User: The target is a lysine-specific metallo-endopeptidase domain-containing protein from Pseudomonadota.

Target sequence: MRWARQRAIWIAKNIPSADVYFRNITAGSRSLTALLADSNIWVNFHATLNDFGVTPGAAGFATECAIGPSAFRIGRWTVLATLIHELAHCNGAPGGASTAAEDALPHCGLGTLTEFRTGVDDPHSPYTPGLSG

Starting minibinder: SEEDEEEMFRFSRSIFELFRVIRRRRGEGETLEEALRFLRSEIESSYSPKARKYLAEFEAVVRRIWERRQ

Modelled complex:
Amino acid sequence: MRWARQRAIWIAKNIPSADVYFRNITAGSRSLTALLADSNIWVNFHATLNDFGVTPGAAGFATECAIGPSAFRIGRWTVLATLIHELAHCNGAPGGASTAAEDALPHCGLGTLTEFRTGVDDPHSPYTPGLSG
Amino acid sequence: SEEDEEEMFRFSRSIFELFRVIRRRRGEGETLEEALRFLRSEIESSYSPKARKYLAEFEAVVRRIWERRQ
């Protein structure tokens, strides 16, 4: 958790698209920088969670989220991606069929920015679903 | 090592891109059972064998996507 939070702070400082995306999730949303600096937002470890993470509530803003053991079993990059995803939910991103929380990841340097920005496959993307890896 | 970190980065990214695709398919009207079949097929055919050891974790995430109505 500590590494993931420190890396998220680095992202907010060094990848300007992160704050831009987070400020524009919905009306009233704040930058990623502001969320990470807000001592009223709690990111917990949830030892029995059967998911990578959770943000309680049906819709809107939240001040508490959690990360589960399965994200930690996979690795710290998955913990970081889960943290960014859950912070997007705390900041108003809807769940379910909405991709708004996943879409935060490329804006934080955790995906392909070209594919996300254009809606077209980036030929230099290291992710290719038809290949192993 | 740098190579191990890059591999884990790419693995994490590919998983979250797969979840993004699955959320879109829910929005297009796919059922949970169709989504679980799609997930299993992708993990078996398009990912390295080590991804299979996390299949239960991935299925839990997919089930949660359908539990949230928003």

Expert: All structures and binding outcomes here are computed predictions, not measurements.

User: What does asparagine in place of the binder's Gln70 do?

Expert: Gln70, at the binder's tip, touches target Ala58 and Ala59 and hydrogen-bonds to the backbone of Ala58 and Gly96. The edit is predicted to improve binding, making this mutant the current lead. Asn70 has no lasting contact, but binder Tyr54 now meets target Arg73 and binder Ile65 meets target Gly96, so the benefit may be indirect.

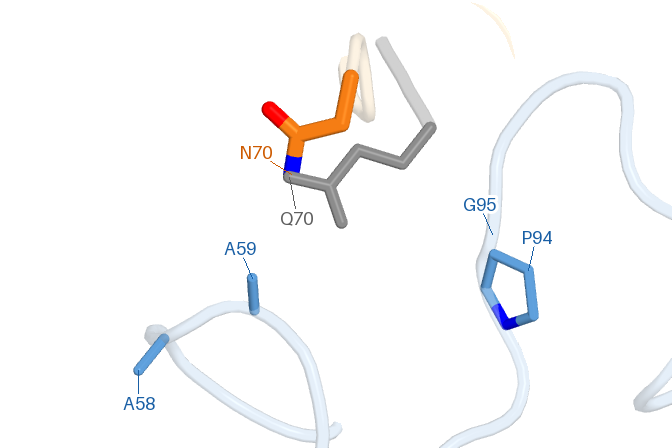
Asparagine (orange) in place of binder Gln70 (gray), with target Ala58, Ala59, Pro94 and Gly95 (blue). Here and below, any dashes link polar atoms that lie close in one sampled model; the discussion ignores those that don't recur across predictions.

User: And lysine in place of Glu7?

Expert: Glu7, in the binder's first helix, has no stable target partner. Computed binding goes down, so glutamate stays. Lysine finds no partner either, and binder Val61 loses target Asp51. The contacts offer no clear explanation.

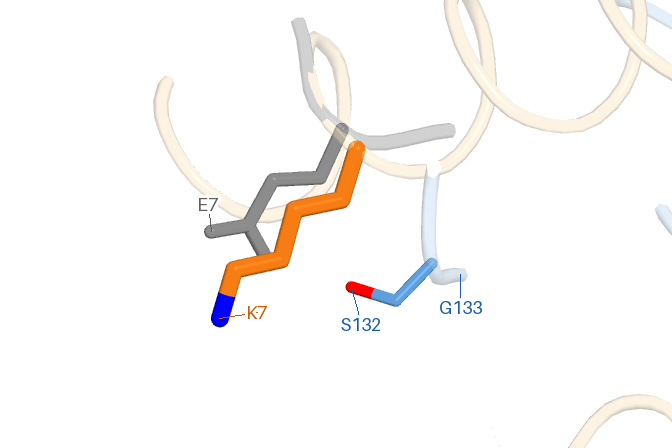
Lysine in place of Glu7, with target Ser132 and Gly133.

User: What about tyrosine in place of Phe9, valine in place of Phe19 and tyrosine in place of Glu57?

Expert: In the first helix, Phe9 rests on a target patch including Trp77 and Leu110, and Phe19 on target Phe52. Glu57, in the third, touches target Ser70 and forms a salt bridge with Arg73. This mutant is far less likely to bind, by the model, and is dropped. It has no reliable placement on the target, and no single edit can be blamed.

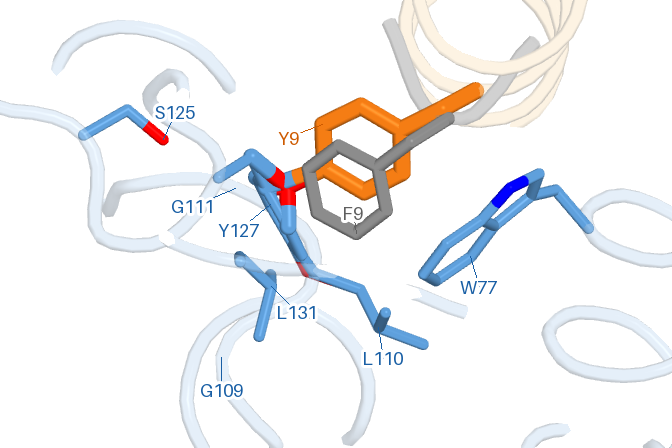
Tyrosine in place of Phe9, with target Trp77, Leu110 and Tyr127.

User: How does histidine in place of Tyr54 fare?

Expert: Tyr54, in the third helix, lies against target Arg73 and Ile74 and hydrogen-bonds to the Arg73 backbone. The edit is predicted to be severely damaging, so tyrosine stays. The binding arrangement becomes uncertain, perhaps because the smaller ring cannot match tyrosine's reach.

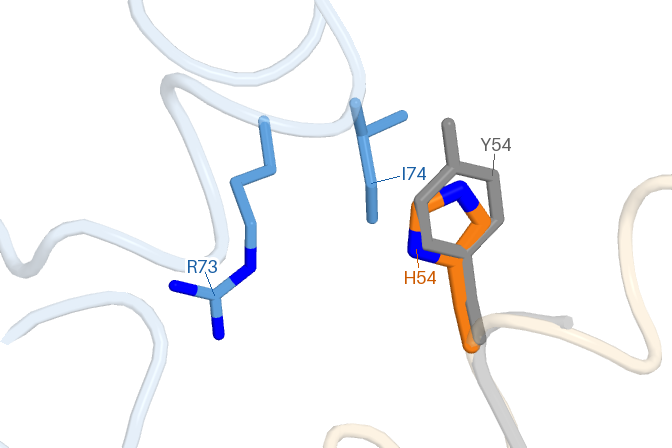
Histidine in place of Tyr54, overlaid on the earlier design's pose, with target Arg73 and Ile74.

User: Take aspartate in place of Glu5, alanine in place of Glu17 and alanine in place of Val61.

Expert: In the first helix, Glu5 pairs with target Arg76 and hydrogen-bonds to Trp77, while Glu17 grazes target Gly111. Val61, in the third, touches target Asp51 and Phe52. Computed binding goes up sharply, and this becomes the current lead.

Asp5 keeps the old partners and adds a hydrogen bond to target Tyr127. Ala17 settles against target Glu115 and Phe116, and Ala61 retains target Phe52. Binder Phe16 also reaches target Phe116, though it leaves Phe52. Removing an acid near target Glu115 may relieve repulsion, but the edits' contributions cannot be separated.

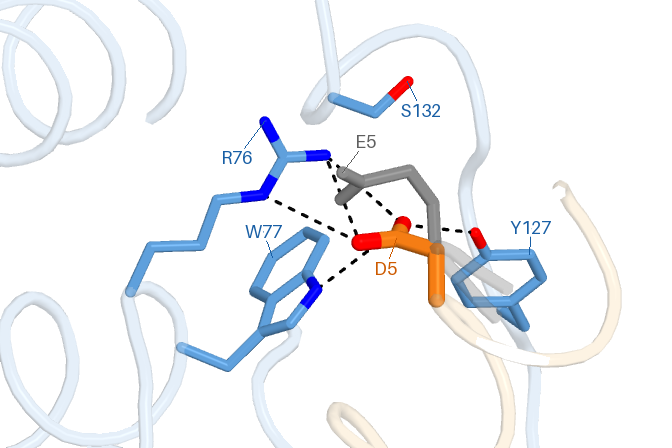
Aspartate in place of Glu5, with target Arg76, Trp77 and Tyr127.

User: What about arginine in place of Lys50 with serine in place of Arg64?

Expert: Both sit in the third helix, where Lys50 has no lasting target contact and Arg64 leans on target Asp51. The pair is predicted to be advantageous and joins the current lead. Ser64 hydrogen-bonds to that aspartate, while Arg50 stays unengaged. A short hydroxyl side chain may suit the acid, though neither edit is tested alone.

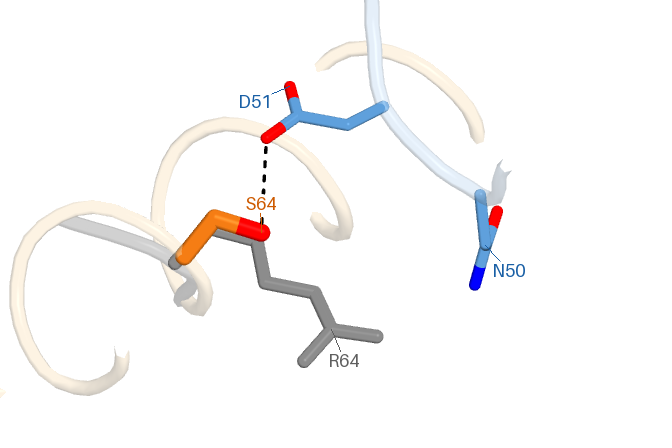
Serine in place of Arg64, with target Asn50 and Asp51.

User: And alanine in place of Glu6?

Expert: Glu6, in the first helix, touches target Tyr127 and hydrogen-bonds to it through the binder backbone. Computed binding is essentially unchanged, and the current lead stands. Alanine keeps the contact without the bond, suggesting the acid is dispensable.

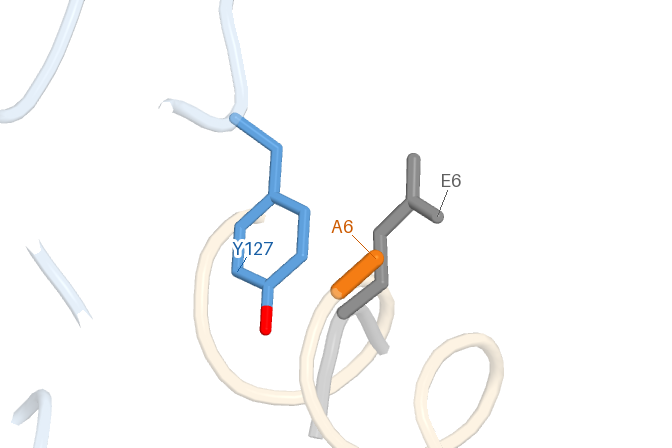
Alanine in place of Glu6, with target Tyr127.

User: Consider aspartate in place of Met8, histidine in place of Tyr54 and leucine in place of Glu57.

Expert: Met8, in the first helix, touches target Ile74. Tyr54 holds target Arg73 and Ile74, and Glu57 meets target Phe52, Ser70 and Arg73. The mutant underperforms the current lead in silico. Asp8 only brushes target Trp77, His54 keeps target Ile74 but loses the hydrogen bond, and Leu57 cannot form the salt bridge. Histidine is a suspect given its earlier result, although the penalty here is smaller.

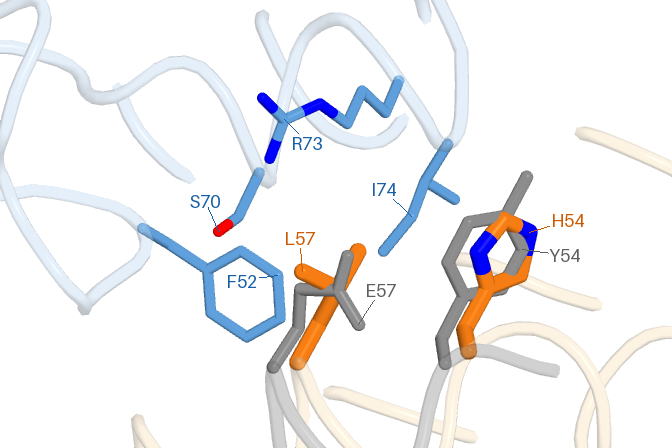
Leucine in place of Glu57 and histidine in place of Tyr54, with target Phe52, Ser70, Arg73 and Ile74.

User: What if aspartate in place of Met8 and leucine in place of Glu57 come with threonine in place of Ser12?

Expert: Met8 and Glu57 have the partners just described. Ser12, in the first helix, nestles against target Trp77 and Thr78, hydrogen-bonding to the latter. The combination is predicted to be tolerated, without displacing the current lead. Threonine's hydroxyl allows the same bonding as serine's. Since the other two edits recur without a net cost, histidine looks more responsible for the previous decline.

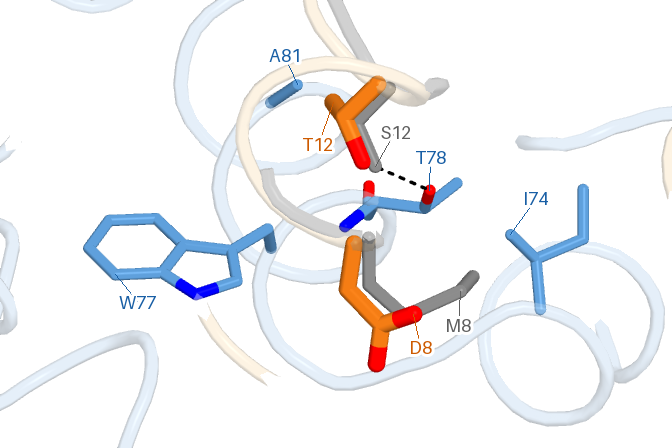
Threonine in place of Ser12 and aspartate in place of Met8, with target Ile74, Trp77 and Thr78.

User: How about alanine in place of Arg10 and leucine in place of Tyr54?

Expert: Arg10, in the first helix, hydrogen-bonds to the backbone of target Pro123, as Tyr54 does to that of target Arg73. These edits are predicted to impair binding greatly and are discarded. The binder shifts: Ala10 disengages, Leu54 keeps only target Ile74, and hydrogen bonds to target Tyr127 disappear. Neither new side chain can donate a hydrogen bond, so either could contribute.

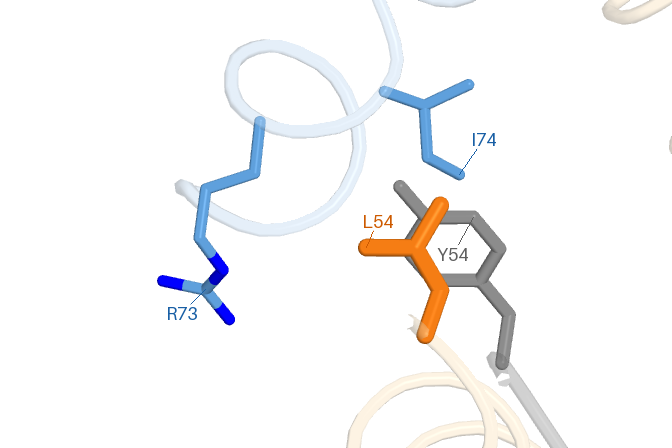
Leucine in place of Tyr54, with target Arg73 and Ile74.

User: What comes of histidine in place of Arg23 and glutamate in place of Ala60?

Expert: Arg23, in the first helix, forms a salt bridge with target Glu102, bonds to the Gly96 backbone and touches Ala97 and Thr99. Ala60, in the third, touches target Asn50. Computed binding goes down steeply, so neither edit is kept. Glu60 retains that contact, and His23 hydrogen-bonds to target Gly96 and Glu102, but the salt bridge is gone. Losing the positive charge is a plausible cause.

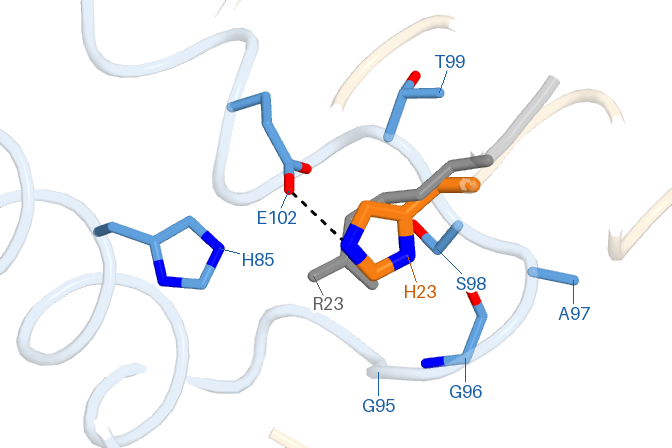
Histidine in place of Arg23, with target Gly96, Ala97, Thr99 and Glu102.

User: And tyrosine in place of Phe9 alone?

Expert: Phe9 now sits among target Trp77, Leu110 and Tyr127. The mutant is about as likely to bind, by the model, and the current lead stays. Tyrosine keeps those contacts and adds hydrogen bonds to the target backbone at Gly109, Gly111 and Pro126, which may only repay the cost of stripping water from its hydroxyl. This points toward the edits at binder positions 19 and 57 in the earlier Tyr9 mutant.

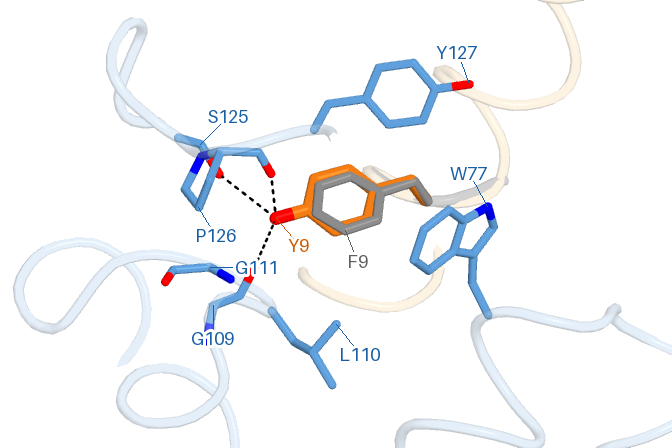
Tyrosine in place of Phe9, with target Trp77, Gly109, Gly111 and Pro126.

User: What does tyrosine in place of Arg23 do?

Expert: Arg23 links the target's Gly96 loop to Glu102. The edit is predicted to be very damaging and is set aside. Tyrosine merely rests against the glutamate, and binder Arg26 loses the loop too. A neutral ring apparently cannot replace the flexible, charged side chain.

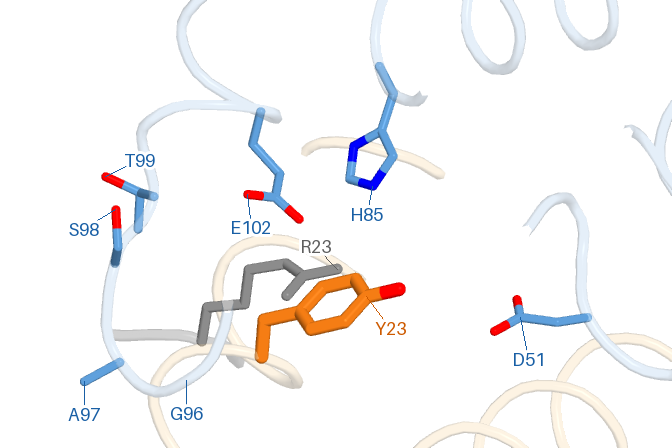
Tyrosine in place of Arg23, with target Gly96, Ala97 and Glu102.

User: Take leucine in place of Glu57 with asparagine in place of Ala60.

Expert: Glu57 pairs with target Arg73 and touches Phe52 and Ser70, while Ala60 meets target Asn50. Computed binding holds level, leaving the current lead in place. Leu57 keeps only target Ser70, and Asn60 keeps target Asn50. This salt bridge again appears expendable.

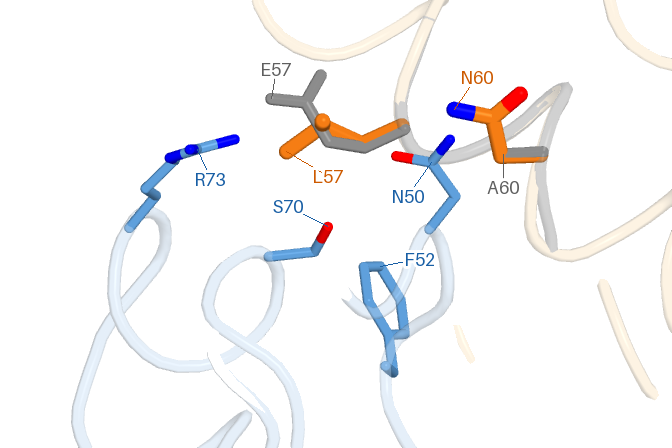
Leucine in place of Glu57 and asparagine in place of Ala60, with target Asn50, Phe52, Ser70 and Arg73.

User: What about phenylalanine in place of Arg26, arginine in place of Glu42 and leucine in place of Glu57?

Expert: Arg26, in the first helix, touches target Gly96 and Ala97. Glu42, in the second, has no stable partner, and Glu57 pairs with target Arg73. In silico, this mutant underperforms the current lead. Phe26 leaves the target, Arg42 bonds to the backbone of target Gly119, and Leu57 meets target Ser70, Arg73 and Ile74. Binder Arg13 also loses its salt bridge with target Asp121. As Leu57 is tolerated elsewhere, the other edits are likelier causes.

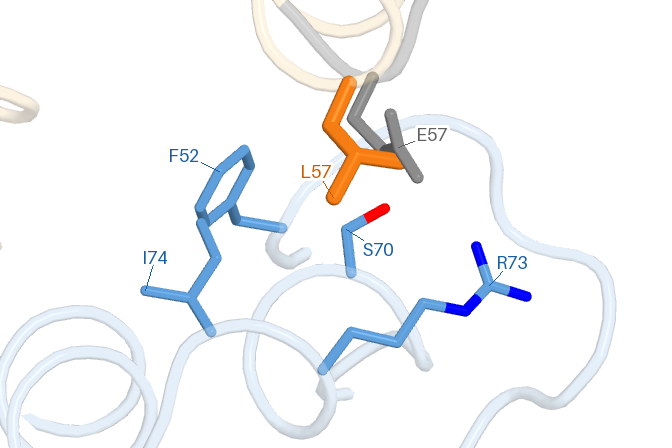
Leucine in place of Glu57, with target Phe52, Ser70, Arg73 and Ile74.

User: Consider glutamine in place of Ile15, aspartate in place of Phe19 and tryptophan in place of Glu57.

Expert: Ile15, in the first helix, touches target Ile74, while Phe19 and Glu57 both meet target Phe52. The set is predicted to impair binding severely and is dropped. No dependable complex emerges. Polar groups may suit this hydrophobic patch poorly, or tryptophan may crowd it.

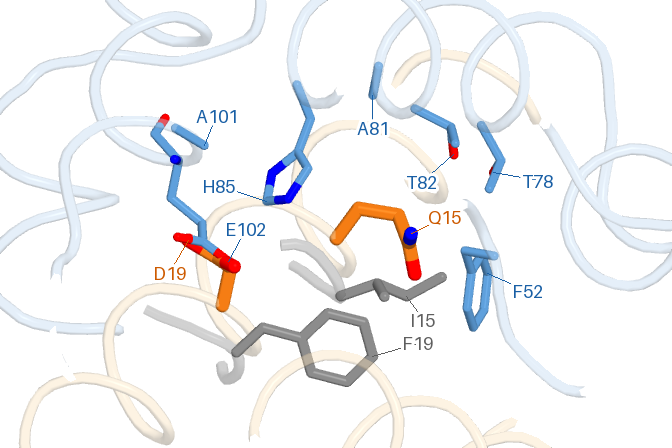
Aspartate in place of Phe19 and glutamine in place of Ile15, overlaid on the earlier design's pose, with target Phe52, Thr78 and His85.

User: How does glutamine in place of Arg23 fare?

Expert: Arg23 holds the target's Gly96 loop and pairs with Glu102. The mutant is much less likely to bind, by the model, so arginine stays. Glutamine bonds to the backbone of target Gly96 and Ser98 but forms no salt bridge. As with histidine, hydrogen bonds seem insufficient without the charge.

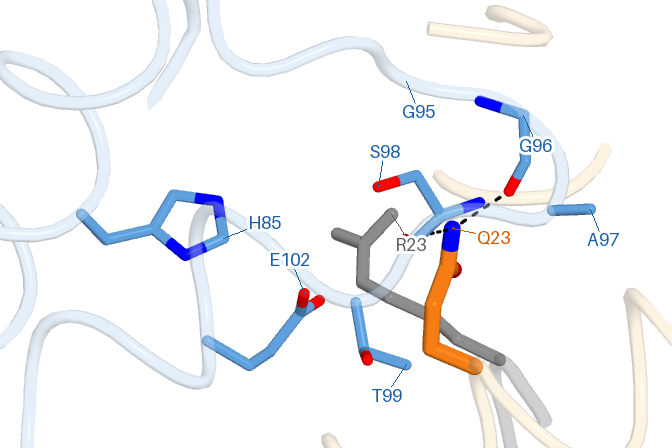
Glutamine in place of Arg23, with target Gly96, Ser98, Thr99 and Glu102.

User: And asparagine in place of Glu57?

Expert: Glu57 lies against target Phe52 and Ser70 and pairs with Arg73. Computed binding goes down markedly, and the edit is not kept. Asn57 instead touches target Arg73 and Ile74, bonding to the Arg73 backbone. The missing salt bridge cannot be the whole reason, since leucine lacks it too. Leucine does keep target Ser70, so asparagine may be too short and polar to pack similarly.

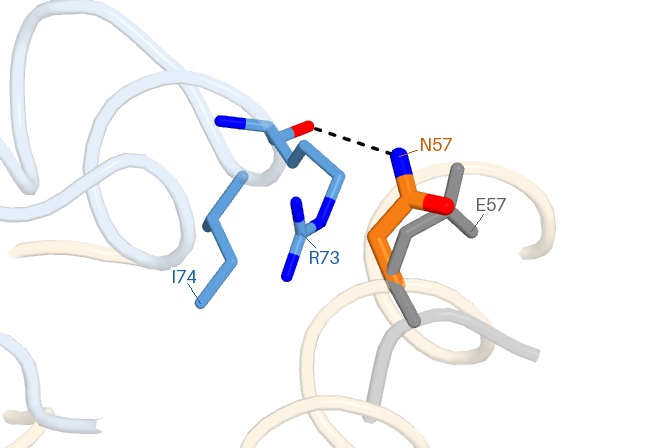
Asparagine in place of Glu57, with the old binder overlaid on the new pose beside target Arg73 and Ile74.

User: Which design comes out best, and what does this target want?

Expert: The best carries Asp5, Ala17, Arg50, Ala61, Ser64 and Asn70. It far outperforms the starting binder in silico, with a confidently predicted interface.

Final sequence: SEEDDEEMFRFSRSIFALFRVIRRRRGEGETLEEALRFLRSEIESSYSPRARKYLAEFEAAVRSIWERRN

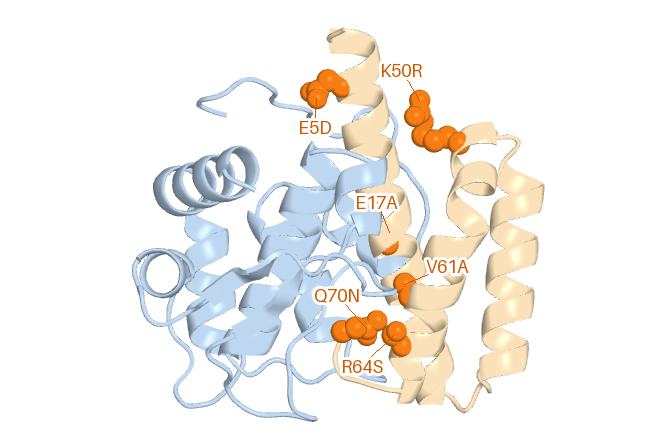
The final complex, with the target pale blue, the binder pale orange and side chains that differ from the start as orange spheres.

The predictions favor a first helix with a hydrophobic face: an aromatic ring at binder position 9 against target Trp77 and Leu110, Phe16 against target Leu105 and Phe116, and Ile15 and Phe19 against target Ile74 and Phe52. A small hydroxyl side chain at position 12 suits target Thr78. The clearest preferences are for Arg23, whose charge meets target Glu102, and Tyr54, which reaches the backbone of target Arg73.

They also favor a short acid at binder position 5, alanines at 17 and 61, and serine at 64, though only as parts of combined edits. Position 6 accepts alanine, and position 57 accepts glutamate or, in combination, leucine. They argue against histidine, tyrosine or glutamine at 23, smaller side chains at 54, asparagine at 57 and lysine at 7. Less certainly, they discourage replacing Arg10, Ile15, Phe19 or Arg26, or putting a bulky aromatic at 57.